Editing a minibinder against archease

The target is archease from Methanomicrobiaceae: MPFSEQEHTADVLMHVCGATEKALFEESARALFSIMFPSSGEGNVSIRFSLTENDKNHMLHEFLSEILFYAEVECVALCRAEVIFTSSGLTAELFGEPFNREKHAGGTEVKGVSLSGMEITRTDEGWCTLVLFDV

The starting minibinder is: VFSAEMREIIDAAYDFFRSLRRYLRRLIREVREELENGGNGGMSPETLEWILRFLKPLAYFVRFLEREFRRLRQQQ

All structures and binding outcomes here are computed predictions, not measurements.

Round 1. R29Y is predicted to diminish binding. R29, on the binder's first helix, forms salt bridges with the target's E72 and E109, and with tyrosine there the complex cannot be modelled reliably. A neutral ring is probably a poor substitute for a positive charge between two carboxylates.

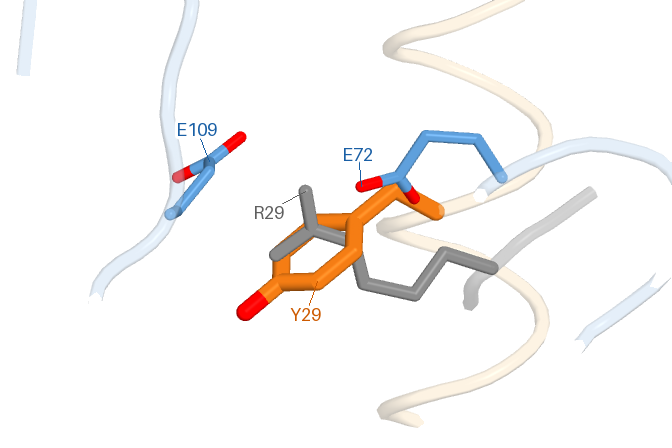
R29Y with target E72 and E109, showing the old side chain in gray, the new one in orange and target residues in blue. Throughout, dashed lines are the polar contacts of just the one model drawn; the text counts only contacts that most of the models share.

Round 2. R63Y, on the second helix, is predicted to be tolerated. The arginine pairs with target E66 and rests against F69; the tyrosine touches both and hydrogen-bonds to E66. A polar link plus packing apparently serves about as well as the salt bridge. With no clear gain, the starting sequence remains the working design.

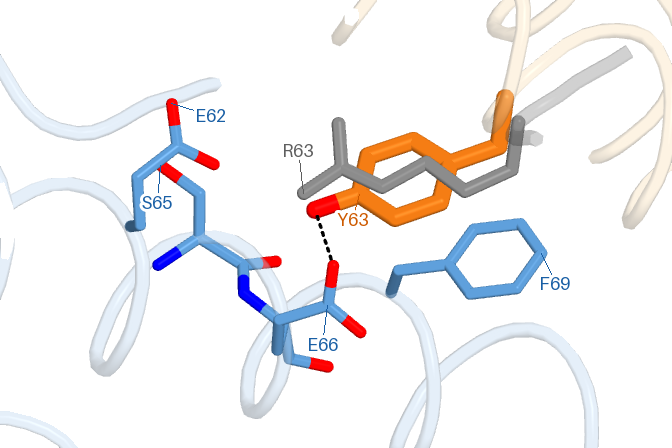
R63Y with target E62, S65, E66 and F69.

Round 3. Y60W+R70T is expected to hurt. On the second helix, Y60 lies against the target's F69, Y70 and V73 and hydrogen-bonds to its E74, while R70 bridges target E53 and E62. The edited binder finds no dependable placement, and either edit could be responsible.

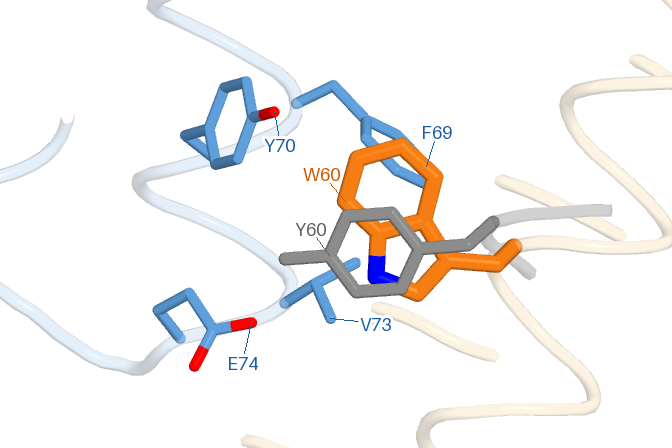
Y60W with target F69, Y70, V73 and E74.

Round 4. R29S+Y60Q is predicted to be damaging. Serine lacks the charge that engages target E72 and E109, and glutamine lacks the ring that covers target F69, Y70 and V73. Both losses could matter, but the modelled complex is too uncertain to show what the new side chains do.

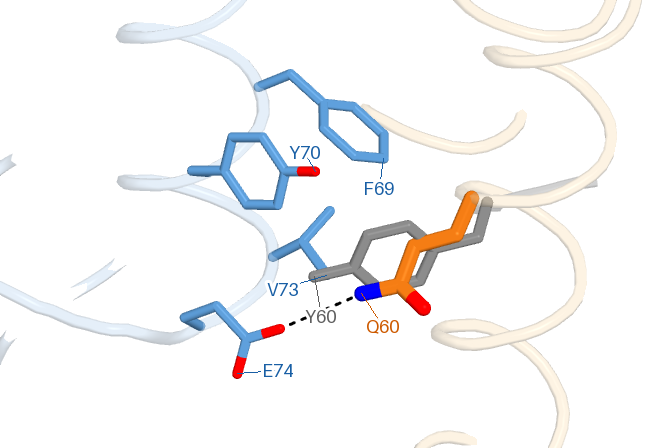
Y60Q with target F69, Y70, V73 and E74.

Round 5. R70F+Q74Y is predicted to boost binding greatly, and becomes the working design. Near the end of the second helix, F70 gives up the arginine's salt bridges to target E53 and E62 and instead nestles among E53, H58, H61, E62 and L115. Q74 only grazes target E53 and H58, whereas Y74 sits against H58 and L115. Binder R63 now pairs with target E62, and R67 hydrogen-bonds to the backbone of target S50. Despite its acidic residues, this patch seems to reward covering the histidines and leucine, although the credit cannot be divided between the two edits.

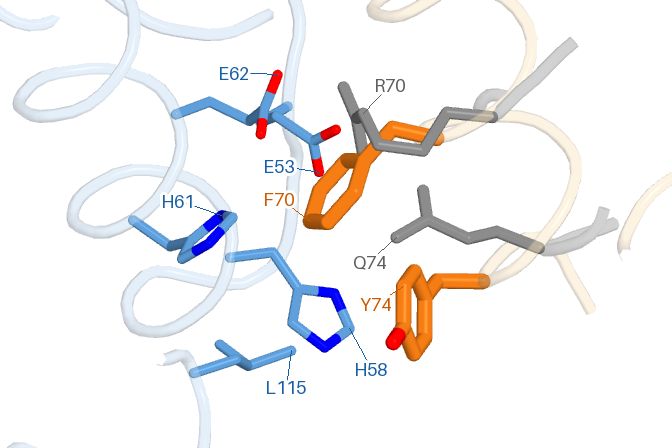
R70F+Q74Y with target E53, H58, H61, E62 and L115.

Round 6. R71F is expected to hurt considerably. R71, on the second helix, lies along target T52 and E53, while the phenylalanine meets E62 instead. Binder F70 loses touch with target H58, and R67 loses its bond to the S50 backbone. This suggests a shift in how the helix sits, but the contacts do not establish why the penalty is so large.

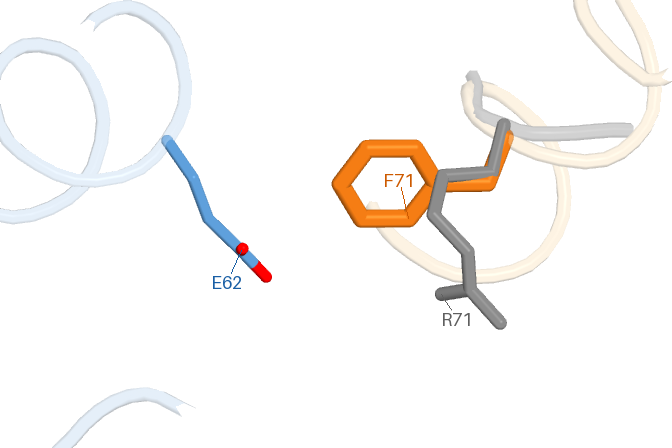
R71F with target E62, with the old binder superimposed on the new pose.

Round 7. A59D is predicted to diminish binding sharply. The small alanine on the second helix fits against target F69, whereas aspartate scarcely reaches F69 or V73. Farther along, the binder's links from R63 to target E62, R67 to S50 and F70 to H58 disappear. A carboxylate is probably costly to bury beside a nonpolar patch, especially on so acidic a surface.

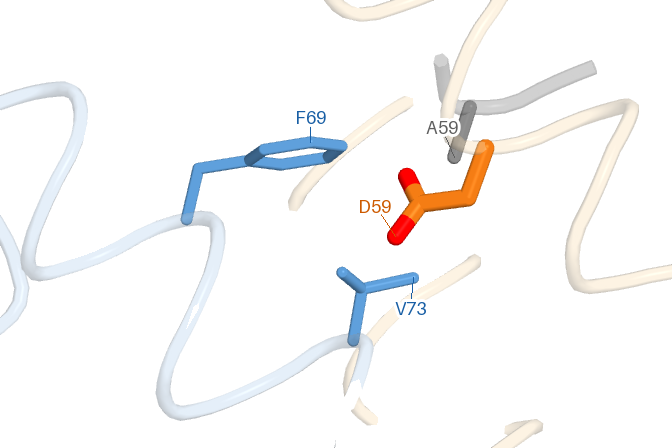
A59D with target F69 and V73.

Round 8. Y60W, this time alone, is predicted to be very damaging. Tryptophan still contacts target F69, Y70 and V73, but the hydrogen bond to E74 is gone, as is binder R67's bond to the S50 backbone. An aromatic ring is evidently not enough: the site appears to suit tyrosine's hydroxyl, its smaller size, or both.

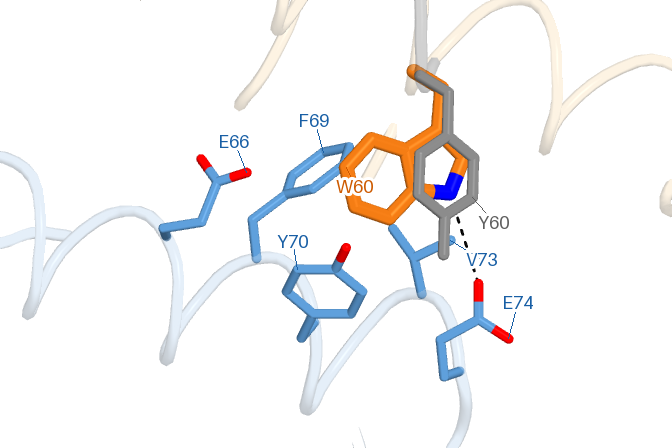
Y60W with target E66, F69, Y70, V73 and E74.

Round 9. For E36K+R63Q, the prediction is a large drop in binding. E36, on the first helix, pairs with target R101; lysine finds no lasting partner, though binder E33 takes up R101. Q63 stays against target F69 but replaces salt bridges to E62 and E66 with a hydrogen bond to E66. Binder F70 also loses target H58 and E62. Weaker charge pairing is a plausible cause, but neither edit is isolated.

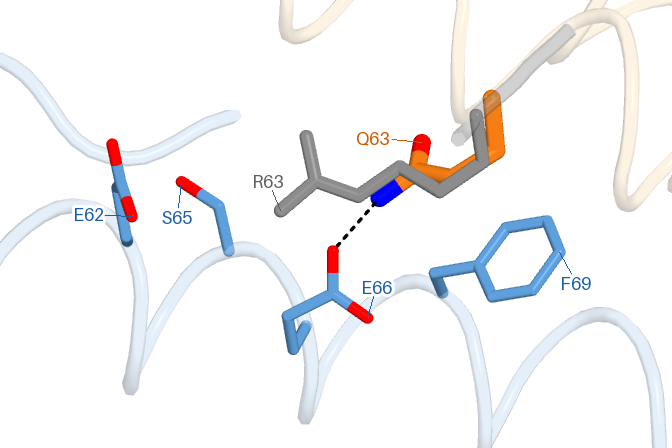
R63Q with target E62, S65, E66 and F69.

Round 10. E36K+R67Y is expected to hurt badly. K36 now places a positive charge near target R101, which again pairs with binder E33. On the second helix, Y67 abandons the arginine's salt bridge to target E66 and bond to the S50 backbone, touching L51 and E62 and bonding to the T52 backbone instead. Two large losses sharing E36K cast suspicion on that charge reversal, though each also removes an interface arginine.

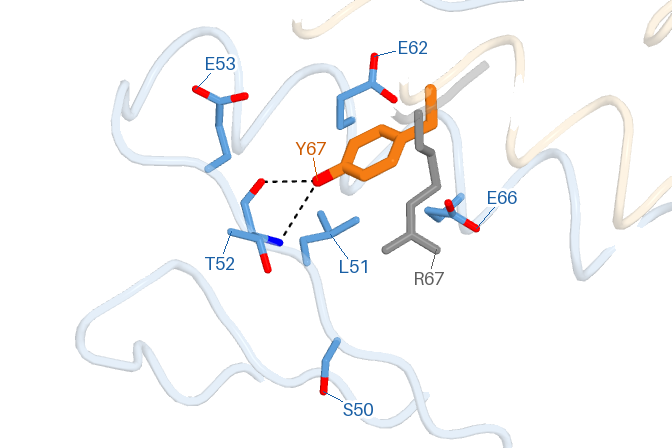
R67Y with target S50, L51, T52, E53, E62 and E66.

Round 11. R25V is predicted to be advantageous and joins the working design. The arginine, on the first helix, leans on target E72 and hydrogen-bonds to the K111 backbone. Valine forfeits that bond but contacts both F69 and E72, and binder I28 now reaches target V73. A compact nonpolar side chain may let this helix settle more closely over the hydrophobic patch.

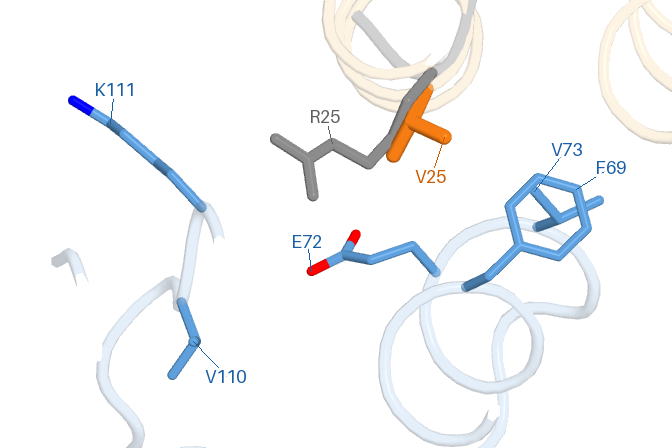
R25V with target F69, E72, V73, V110 and K111.

Round 12. Q75N is predicted to leave binding essentially unchanged and is not retained. Neither amide makes a persistent target contact from the binder's tail, so shortening the side chain probably has little to disturb.

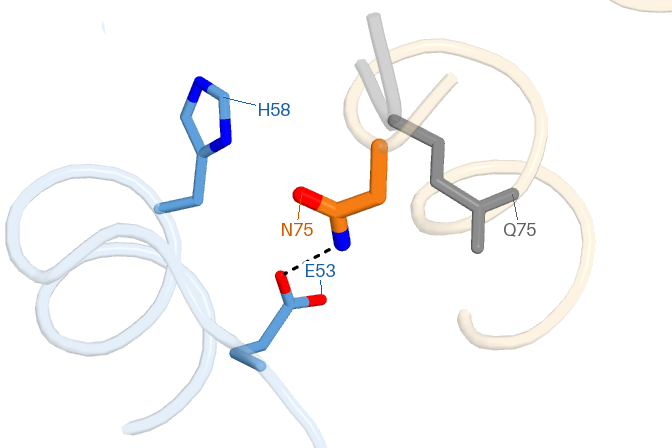
Q75N with target E53 and H58.

Round 13. R18A is expected to make little difference and is also set aside. Position 18 lies on the first helix, but neither arginine nor alanine engages the target consistently. This positive charge appears dispensable, even opposite an acidic protein.

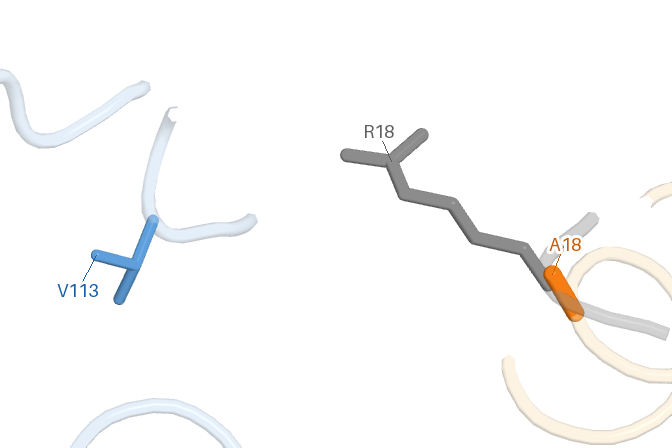
R18A with target V113.

Round 14. M43F+R71F is predicted to be tolerated, leaving the working design as it is. Binder loop position 43 has no stable target contact before or after, and F71 touches target E53 where R71 touches T52. R71F alone is predicted to be very damaging in round 6, but there the ring meets E62 and neighbouring contacts are lost. Its effect may depend on context, since both R25V and M43F are now present.

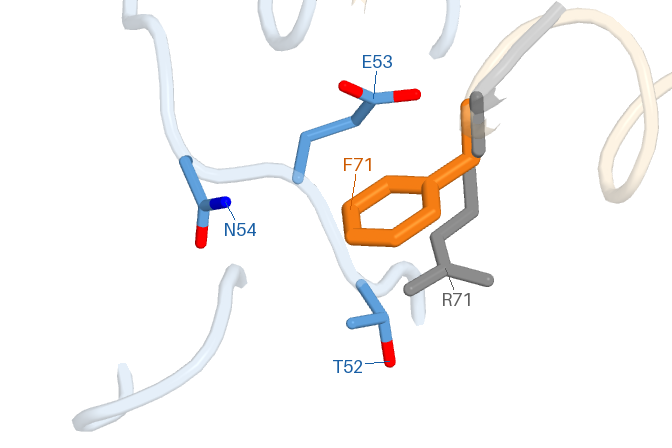
R71F with target T52, E53 and N54.

Round 15. K56M+Y74R is predicted to be roughly neutral and is not carried forward. On the second helix, M56 keeps the lysine's contact with target V73 but loses its salt bridge to E74. R74 preserves the tyrosine's contacts with target H58 and L115, adding a hydrogen bond to H58 and salt bridges to E53 and E62. Elsewhere, binder R71 gains target E62, while R29 loses E109 and I28 loses V73. Gains and losses may cancel, but position 74 does not seem to require a ring.

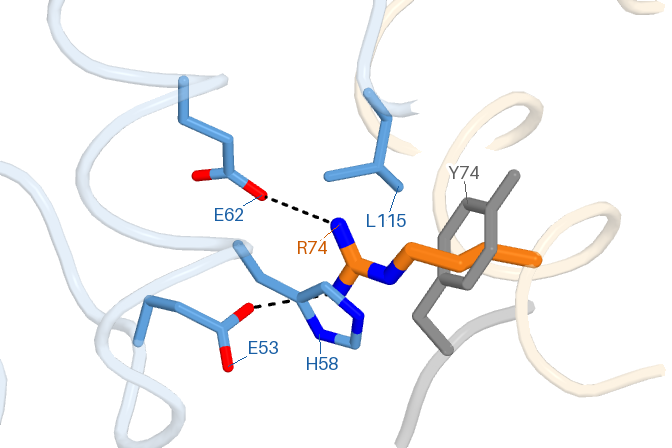
Y74R with target E53, H58, E62 and L115.

Round 16. A59D+F70P is predicted to be severely damaging, and no trustworthy bound structure emerges. A59D already carries a large predicted penalty alone. Proline may add to it by distorting the second helix and removing the ring set among target E53, H58, H61, E62 and L115, but its share is unknown.

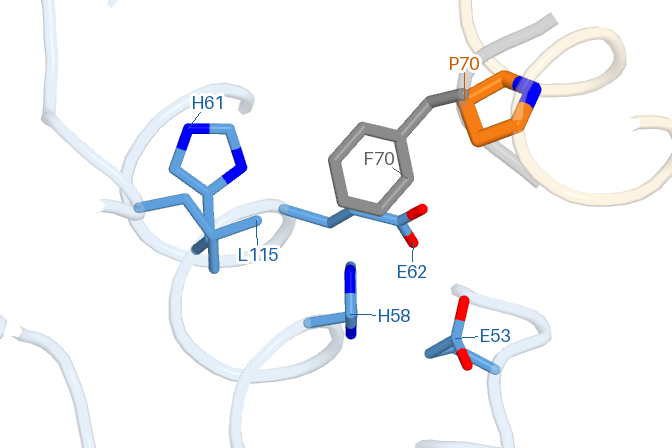
F70P with target E53, H58, H61, E62 and L115.

Round 17. R21L+R32F, both on the first helix, is expected neither to help nor to hurt appreciably, and is not adopted. L21 rests on target F69 as the arginine does. F32 retains contact with target C75 but drops the hydrogen bonds to the E72 and V73 backbone. Binder V25 loses target F69, while E36 adds packing against R101. Nonpolar contact apparently suffices at these two positions when they change together.

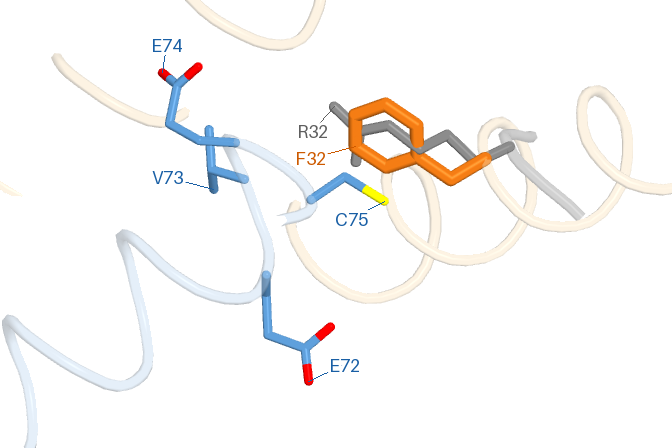
R32F with target E72, V73, E74 and C75.

The best design overall carries R25V+R70F+Q74Y and is predicted to bind far better than the start, with a confidently modelled interface. Its sequence is: VFSAEMREIIDAAYDFFRSLRRYLVRLIREVREELENGGNGGMSPETLEWILRFLKPLAYFVRFLEREFFRLRYQQ

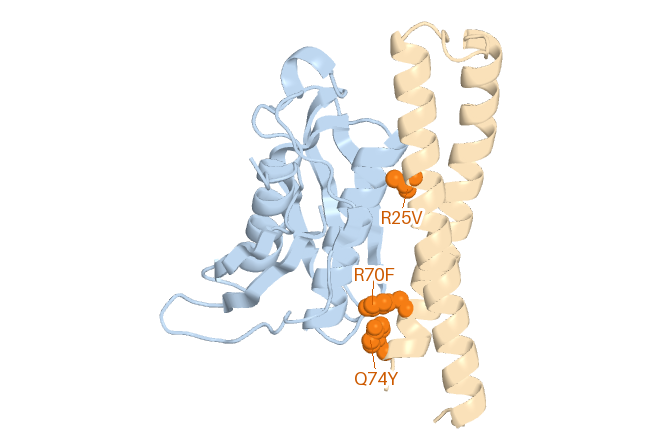
The final complex, with the target in pale blue, the binder in pale orange and side chains that differ from the start as orange spheres.

The predictions favor a binder that covers two patches on this archease. Over target F69, Y70 and V73, they favor a compact nonpolar residue at binder position 25, a small uncharged one at 59, and tyrosine at 60, whose hydroxyl reaches target E74. Over target H58, H61 and L115, they favor phenylalanine at binder position 70 together with a large side chain at 74, either tyrosine or, as tested alongside K56M, arginine.

Around these patches, the preferred designs keep complementary charges: binder R29 against target E72 and E109, R63 and R67 against the E62 and E66 region, and E36 against R101. Direct support is strongest for R29, since tyrosine is tolerated at 63 in the starting design and positions 36 and 67 change only alongside other edits. Binder positions 18 and 75 appear permissive.

The predictions argue against aspartate at binder position 59, tryptophan at 60 and tyrosine at 29. Lysine at 36 and proline at 70 are also suspect, though neither is tested alone, and phenylalanine at 71 brings no predicted gain and can carry a heavy cost.